# Substitutions in a minibinder against a putative *Aureimonas* restriction endonuclease

The target was a putative restriction endonuclease domain-containing protein from *Aureimonas*.

Target sequence: MNVQSRGIDEAQKMSIEGFFRWADGLDARYELVDGVPRLQPWVRRSHSLIAGNIAFALQTQLDRSRYAVHQGDFAISTGPNSIRYADVLVEPRGASLDERTADAAILLVEILSPSTMHVDFGPKAQEYLALPGLDTYLIVDADRRRVWKWSRDAEGDWPDDPLCMEDDNSEVILNAVGARLSFQDIYRDVR

Starting minibinder: KMTPEEKIEYVYKRIKFEIAYTKPVYLIYKDAIDASSSDEEKLELMRSFKEYLESSLEFIESLI

Folding the sequences together gives this model.
């Protein structure tokens, strides 16, 4: 995958627009990181089902006049030449339906297992937490019932440590969008 | 453009977050390694986690 990303200097990096033209028709999915395309791993059935469960629960709870929910196929811009695909993205509604990237997100969710882990995962998380509109970032374990949550506090700051939820009776509270996700919602028919 | 003091604080915050973020990643890998019945798969998972740590370190280096 990384042949185009290795040895590339500034003159060879892609714009977001150039990236979408380059990626059109490819059989694989890529993210764009400072102008360099990065191949994304394929997901397992469990990952896909968990993403769908979360997206469904959010779609049934959110005010659709204010929020849009995307599941893994819509990019968010994290920098001038960077885009990422979160497994679930909640953005404020109001942008043109013809656009190919979100410029803001309120909630981002990543569903993780070693098979979906990419070496770029840490930098990806740092990019997300740098987004000024982001309120909550979730890591959802694909292999057992466990969720980590970072949420901005009342002053808008990120906590040093995530809240880890492992109790089957736990709910993931998403006050910024008026939603809550039970582990039964998240892991239905999977774990 | 950040002052030196602002940059130092920014880098500290980013390093602290990276440390906190590594714990979930470690636990995910640990559980997968513990569940594997193949020594070859265990070593592959350990190598994958090492690659994650190297990427995280490269990111931190890019901030300095």
């Amino acid at each position: 995958m990384n042949v185009q990303s290795r040895g590339i200097d500034e003159a060879q990096k892609m714009s977001i627009e150039g990236f979408f033209r380059w990626a059109d028709g490819l059989d694989a999915r890529y993210e764009l990181v400072d102008g360099v395309p990065r191949l994304q791993p394929w997901v397992r059935r469990s990952h896909s089902l968990i993403a769908g469960n979360i997206a469904f629960a959010l779609q049934t709870q959110l005010d659709r006049s204010r929020y849009a929910v995307h599941q893994g196929d819509f990019a968010i811009s994290t920098g001038p030449n960077s885009i990422r695909y979160a497994d679930v993205l909640v953005e404020p509604r109001g942008a043109s339906l013809d656009e190919r990237t979100a410029d803001a997100a309120i909630l981002l969710v990543e569903i993780l297992s070693p098979s979906t882990m990419h070496v770029d995962f840490g930098p990806k998380a740092q990019e997300y937490l740098a987004l000024p509109g982001l309120d909550t970032y979730l890591i959802v374990d694909a292999d057992r019932r466990r969720v980590w949550k970072w949420s901005r506090d009342a002053e808008g700051d990120w906590p040093d440590d995530p809240l880890c939820m492992e109790d089957d009776n736990s709910e993931v509270i998403l006050n910024a969008v008026g939603a809550r996700l039970s582990f039964q919602d998240i892991y239905r028919d999977v774990r | 453009k950040m002052t030196p003091e602002e940059k130092i604080e920014y880098v500290y915050k980013r390093i602290k977050f990276e440390i906190a973020y590594t714990k979930p990643v470690y636990l995910i890998y640990k559980d997968a390694i513990d569940a594997s019945s193949s020594d070859e798969e265990k070593l592959e998972l350990m190598r994958s986690f090492k690659e994650y740590l190297e990427s995280s370190l490269e990111f931190i280096e890019s901030l300095i």

Nothing was measured: all structures and effects on binding are computed predictions.

## K16R + Y21A + S55L

With K16R + Y21A + S55L, predicted binding was essentially unchanged. In the binder's first helix, Tyr21 had lain against the target's Phe121, Ala125, Ile139 and Trp150 and hydrogen-bonded to Tyr137; alanine reached only Trp150. Arg16 kept the salt bridge to target Asp160 and added a hydrogen bond to the Pro159 backbone. In the second helix, Leu55 traded a backbone hydrogen bond with target Val119 for contact with Gly122. Gains may have offset losses, and the starting design remained the parent sequence.

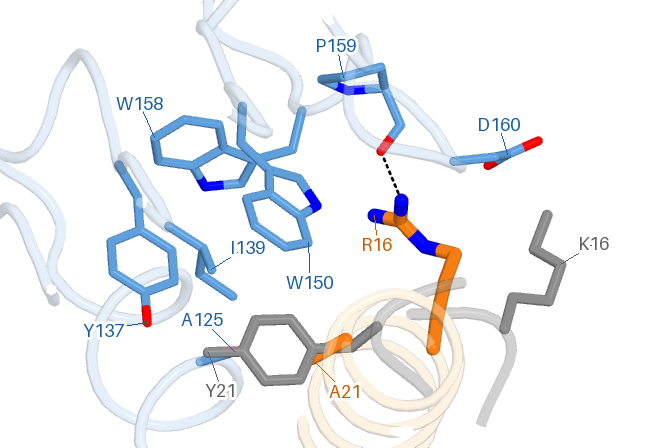
Y21A and K16R near target Tyr137, Trp150 and Asp160, with old side chains gray, new ones orange and target residues blue. Throughout, dashed lines are the polar contacts of just the one model drawn; some don't hold up in repeat predictions, and the text doesn't count them.

## A20H + V25L

A20H + V25L was predicted to diminish binding sharply, and no reliable binding pose emerged. Binder Ala20 had just grazed the target's Trp150 and Asp160 to Pro162, while Val25 rested against Met117 and Phe121. Either larger side chain may have crowded the interface. Neither was kept.

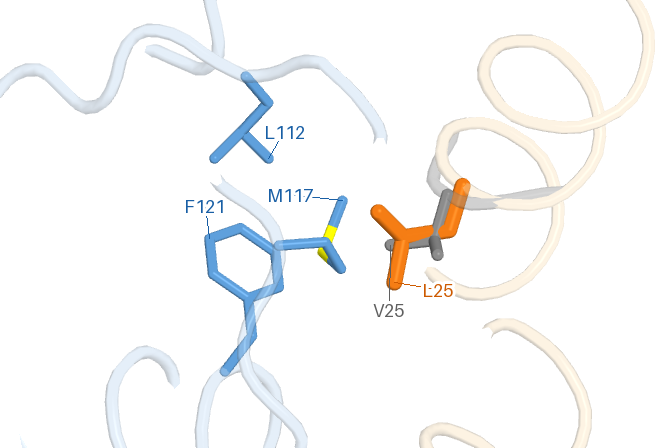
V25L, overlaid on the parent's pose, beside target Leu112, Met117 and Phe121.

## Y21Q + D31Q + F59M

The predicted effect of Y21Q + D31Q + F59M was strongly negative, and the mutant, which could not be placed confidently on the target, was dropped. Gln21 put a polar amide at a largely hydrophobic site. Gln31 removed the charge that had paired with target Arg144 and Arg146, and Met59 replaced a ring lying against Pro123 and Gln126. Any of these could have contributed.

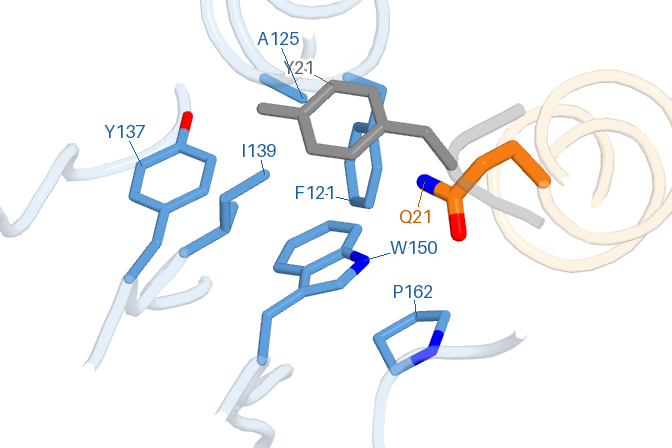
Y21Q among target Phe121, Tyr137, Ile139 and Trp150.

## Y21F + Y52N

Y21F + Y52N was computed to be favorable. Lacking the hydroxyl, binder Phe21 gave up target Tyr137 and Ile139, kept Phe121, Ala125 and Trp150, and gained Gly122, Gln126 and Leu129. In the second helix, Tyr52 had only brushed target Phe121 and Gly122, whereas Asn52 hydrogen-bonded to the His118 backbone. A better-seated ring, the new polar contact or both could explain the gain. This mutant became the parent sequence.

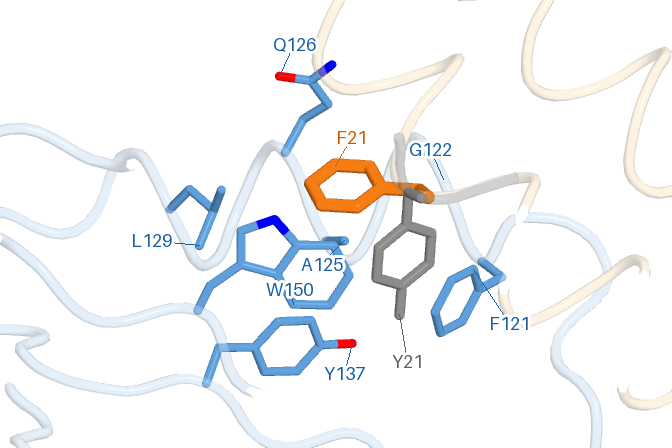
Y21F with target Phe121, Ala125, Gln126, Leu129, Tyr137 and Trp150.

## F21Y + Y29F + F59K

Predicted binding was weaker for F21Y + Y29F + F59K. The binder's restored Tyr21 regained target Ile139 but lost Gly122, Gln126 and Leu129, without recovering the Tyr137 hydrogen bond. Phe29 preserved contact with target Pro114 and Met117, while Lys59 touched Pro123 but not Gln126. Binder Arg14 also lost its hydrogen bonds to Gln126, so a looser hold on that target helix was a plausible cause. The parent sequence stayed.

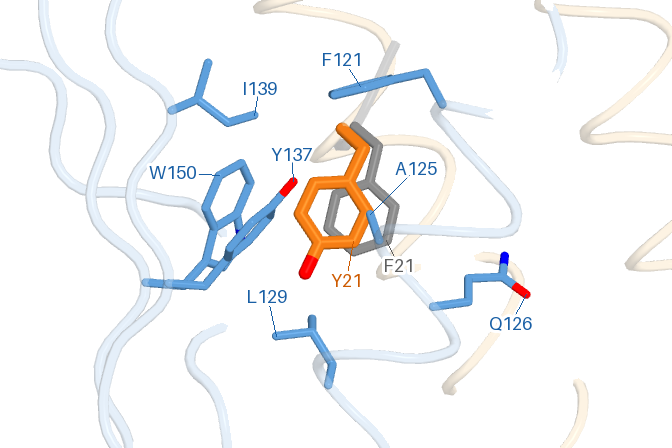
F21Y near target Phe121, Ala125, Ile139 and Trp150.

## L27H + I28M + S56I

L27H + I28M + S56I reduced predicted binding and was set aside. Binder His27 met target Trp148 as leucine had, though with a more polar side chain. Met28 kept target Pro114, Met117 and Trp148, exchanging Ser113 for Leu112 and Asp141. Ser56 had skimmed target Gly122 and Pro123, and Ile56 made no lasting contact. The contacts offered no clear explanation.

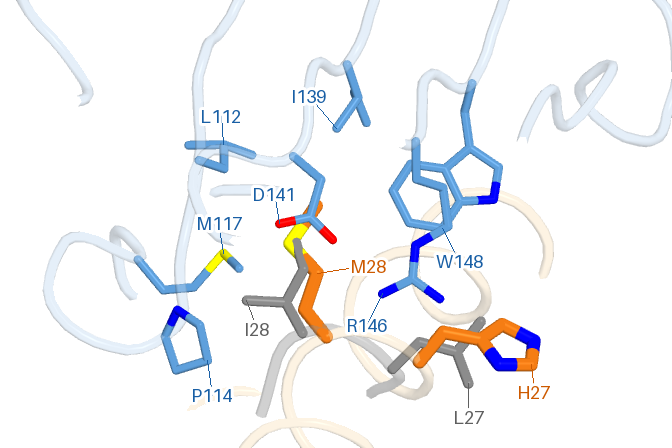
I28M and L27H beside target Leu112, Pro114, Met117 and Trp148.

## P24R + E51A + S55Q

For P24R + E51A + S55Q, predicted binding was much weaker, with no dependable pose. Binder Pro24 had nestled against target Ile139 and Trp148, a hydrophobic spot probably ill suited to a long, charged arginine. Ser55 had hydrogen-bonded to the target's Val119 backbone, which glutamine might not reproduce, while Glu51 had hardly reached Val119. None of the substitutions was retained.

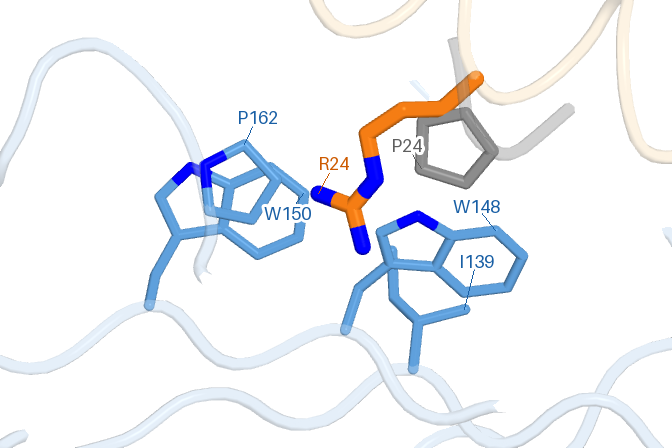
P24R, superimposed on the parent's pose, near target Ile139, Trp148 and Trp150.

## E18Q + A20K + D31L

E18Q + A20K + D31L was computed to be highly unfavorable and was discarded. Binder Leu31 touched target Trp148 but forfeited the salt bridges to Arg144 and Arg146. That loss may have outweighed removing a like charge near Asp141. Gln18 stayed with target Gln126 but left Gly122. Lys20 reached target Asp160 and hydrogen-bonded to the Trp158 backbone, yet its bulk may have shifted the helix, since binder Pro24 lost Ile139.

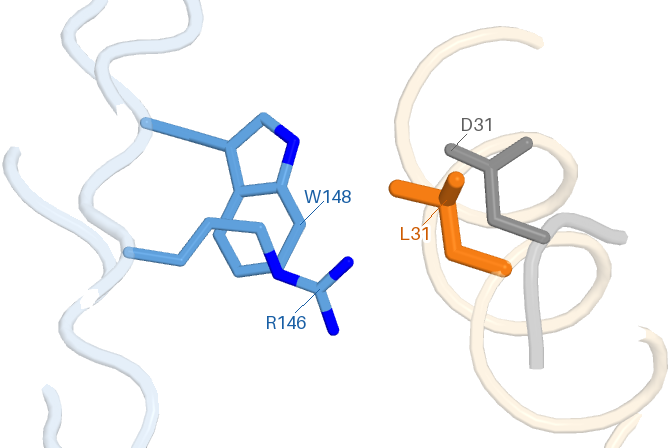
D31L near target Arg146 and Trp148, with the parent binder overlaid on the mutant's pose.

## E18D + Y29L

The predicted effect of E18D + Y29L was negative. Binder Glu18 had touched target Gly122 and hydrogen-bonded to Gln126; aspartate, one carbon shorter, scarcely reached Gln126. Leu29 still met target Pro114 and Met117, but binder Ala32 lost Pro114 and Asn52 lost its bond to His118. Shorter reach at either position may have loosened the fit, and the parent sequence was kept.

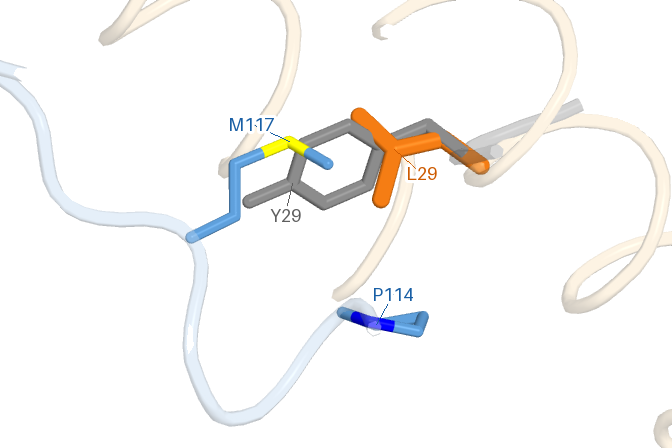
Y29L against target Pro114 and Met117.

## F21D + E51I + S55I

Predicted binding was greatly reduced by F21D + E51I + S55I, and no trustworthy pose was found. Binder Asp21 replaced a ring with a carboxylate amid target Phe121, Leu129 and Trp150, where burying a charge would probably be costly. Ile55 also removed the hydroxyl near target Val119, and Ile51 changed a marginal contact there. The mutant went no further.

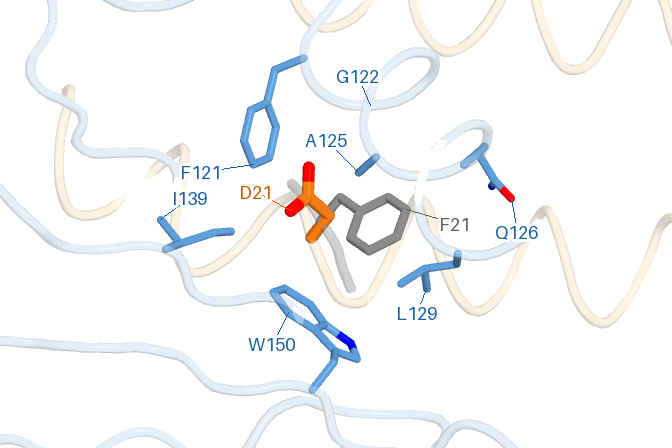
F21D, placed in the parent's pose, among target Phe121, Ala125, Leu129 and Trp150.

## K16H + A32G

K16H + A32G left predicted binding about the same. Binder His16 replaced the salt bridge to target Asp160 with a hydrogen bond to its backbone, and Gly32, lacking alanine's methyl group, almost lost touch with target Pro114. Neither original interaction appeared essential. The parent sequence was not replaced.

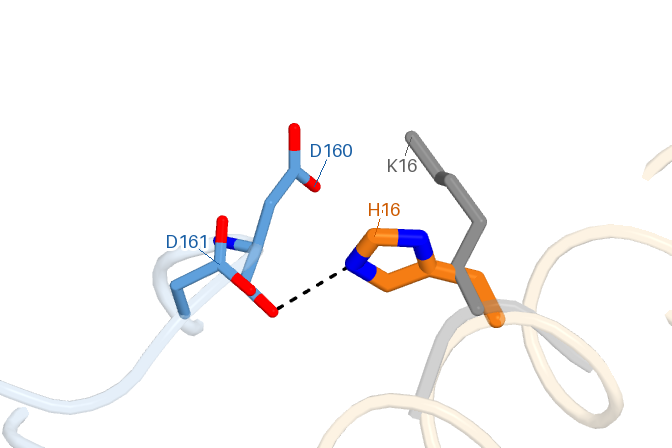
K16H beside target Asp160 and Asp161.

## F17M + E51T

With F17M + E51T, the predicted effect was roughly neutral. Binder Met17 kept phenylalanine's contacts with target Gln126 and Leu129 but not Trp158, suggesting that an aromatic ring was dispensable here. Thr51, like glutamate, only skirted target Val119. Neither substitution was carried forward.

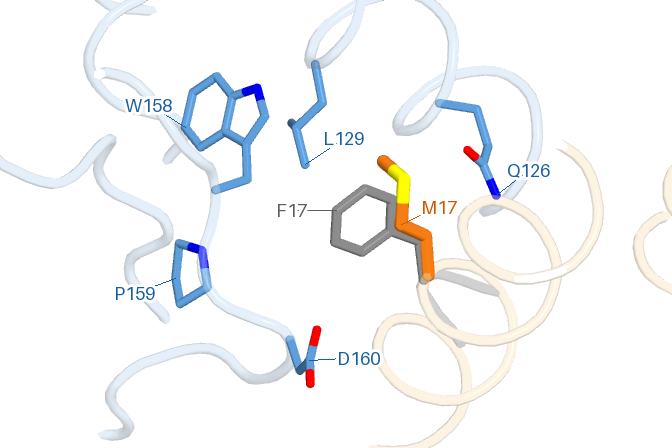
F17M near target Gln126, Leu129 and Trp158.

## F17H + T22A + P24V

F17H + T22A + P24V was predicted to boost binding, and the mutant became the parent sequence. Binder His17 kept target Leu129, left Gln126 and Trp158, and instead touched Asp160 and hydrogen-bonded to the Pro159 backbone. Binder Lys13 engaged the same loop, with a hydrogen bond to the Trp158 backbone and a salt bridge to Asp160. Val24 retained proline's contacts with target Ile139 and Trp148 while restoring a backbone NH, which generally helps a helix. Position 22 had no consistent target contact before or after. Better loop anchoring and a more regular helix were both possible explanations.

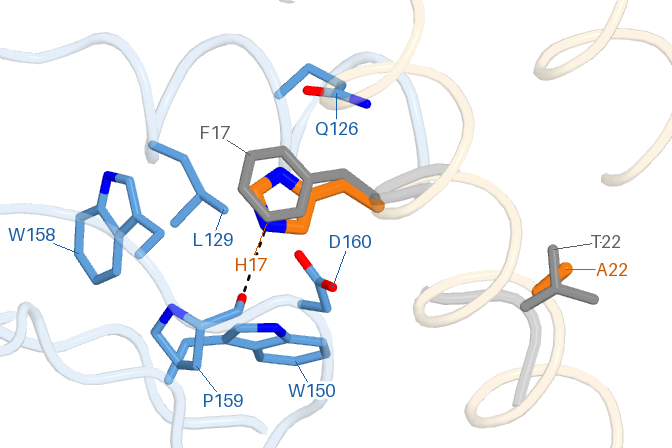
F17H and T22A, with target Leu129, Trp158, Pro159 and Asp160.

## H17F + F21Y + V24I

H17F + F21Y + V24I was computed to be unfavorable and was not adopted. Binder Phe17 regained target Gln126 but could not hydrogen-bond to Pro159, and Lys13 lost its hold on that loop. Tyr21 lost target Leu129. The larger Ile24 added target Phe121 and Trp150 to its contacts, but this extra packing apparently did not compensate.

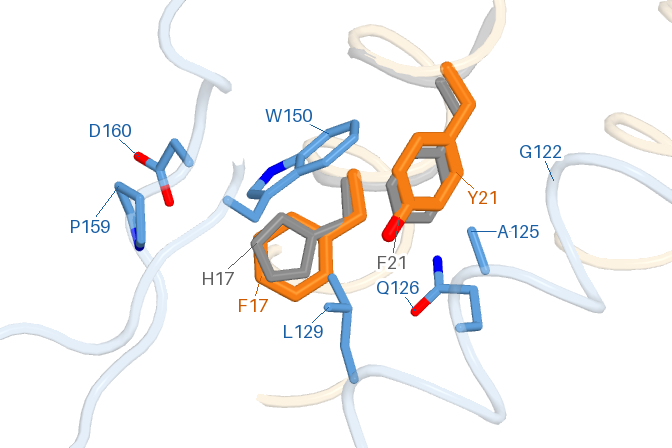
F21Y and H17F near target Gln126, Leu129, Trp150 and Pro159.

## K16S + I28L

Predicted binding was largely unchanged by K16S + I28L. Binder Ser16 hydrogen-bonded to target Asp160 in place of the salt bridge, again suggesting that this position needed no charge. Leu28 kept target Leu112 and Trp148 and gained Asp141, but lost Ser113, Pro114 and Met117. The parent sequence stood.

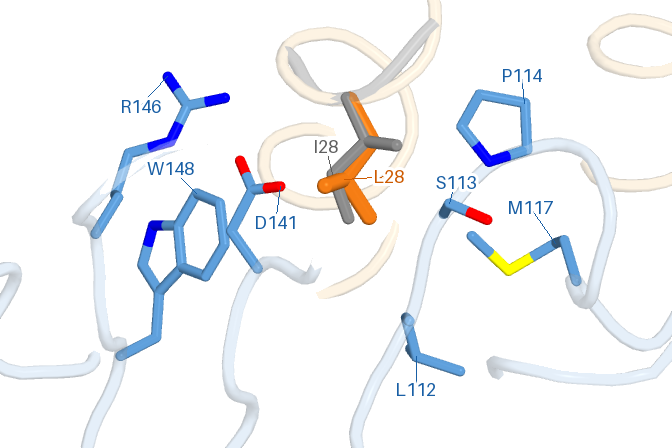
I28L among target Leu112, Pro114, Met117, Asp141 and Trp148.

## H17F + N52F

H17F + N52F was predicted to diminish binding. Binder Phe17 lay against target Ala125, Gln126, Leu129 and Trp150, but the Pro159 hydrogen bond and Lys13's loop contacts again disappeared. Asn52 had hydrogen-bonded to the target backbone at His118 and Val119, a stretch that Phe52 merely grazed. Binder Ser55 picked up a bond to Val119, yet the lost polar contacts probably mattered more. The parent sequence was retained.

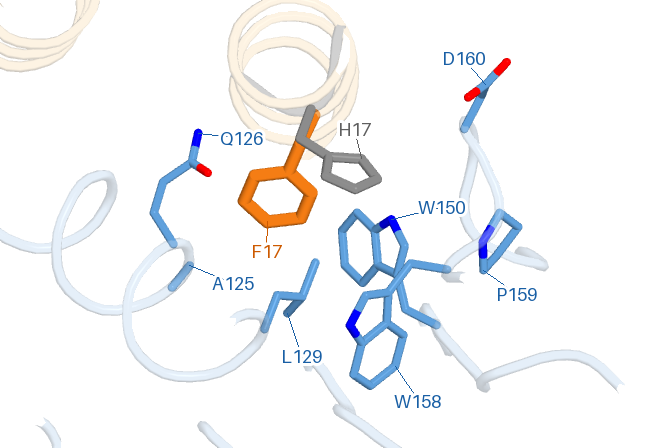
H17F near target Gln126, Leu129, Trp150 and Pro159.

## The resulting design and the target's preferences

The best design carried F17H + Y21F + T22A + P24V + Y52N. Its interface was confidently modelled, and its predicted binding was stronger than the starting design's.

Final minibinder: KMTPEEKIEYVYKRIKHEIAFAKVVYLIYKDAIDASSSDEEKLELMRSFKENLESSLEFIESLI

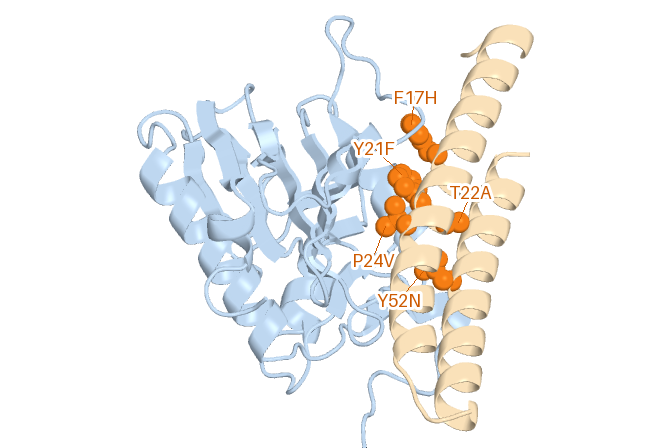
The whole final complex, with the target pale blue, the binder pale orange and side chains that differ from the start as orange spheres.

Because substitutions always came in groups, preferences at single positions remained inferences. The predictions favored a hydrophobic face along the binder's first helix, centered on Phe21 against target Phe121, Ala125, Leu129 and Trp150. Alanine was tolerated there in one combination, but mutants restoring tyrosine fared worse, and those with glutamine or aspartate far worse. Valine at binder positions 24 and 25, Leu27, isoleucine or leucine at 28, and Tyr29 extended this face across target Pro114, Met117, Phe121, Ile139 and Trp148.

Around it, the predictions favored well-placed polar groups: binder His17 and Lys13 at the target's Trp158 to Asp160 loop, Glu18 and Arg14 at Gln126, Asp31 at Arg144 and Arg146, and Asn52 at the backbone of His118 and Val119. Binder Phe59 added contact with target Pro123 and Gln126, and both mutants replacing it fared worse. Position 16 accepted varied polar side chains.

The predictions argued against enlarging the binder's Ala20, putting charge at 21 or 24, shortening Glu18, neutralizing Asp31, and trading the hydrogen bonds of His17 and Asn52 for hydrophobic rings.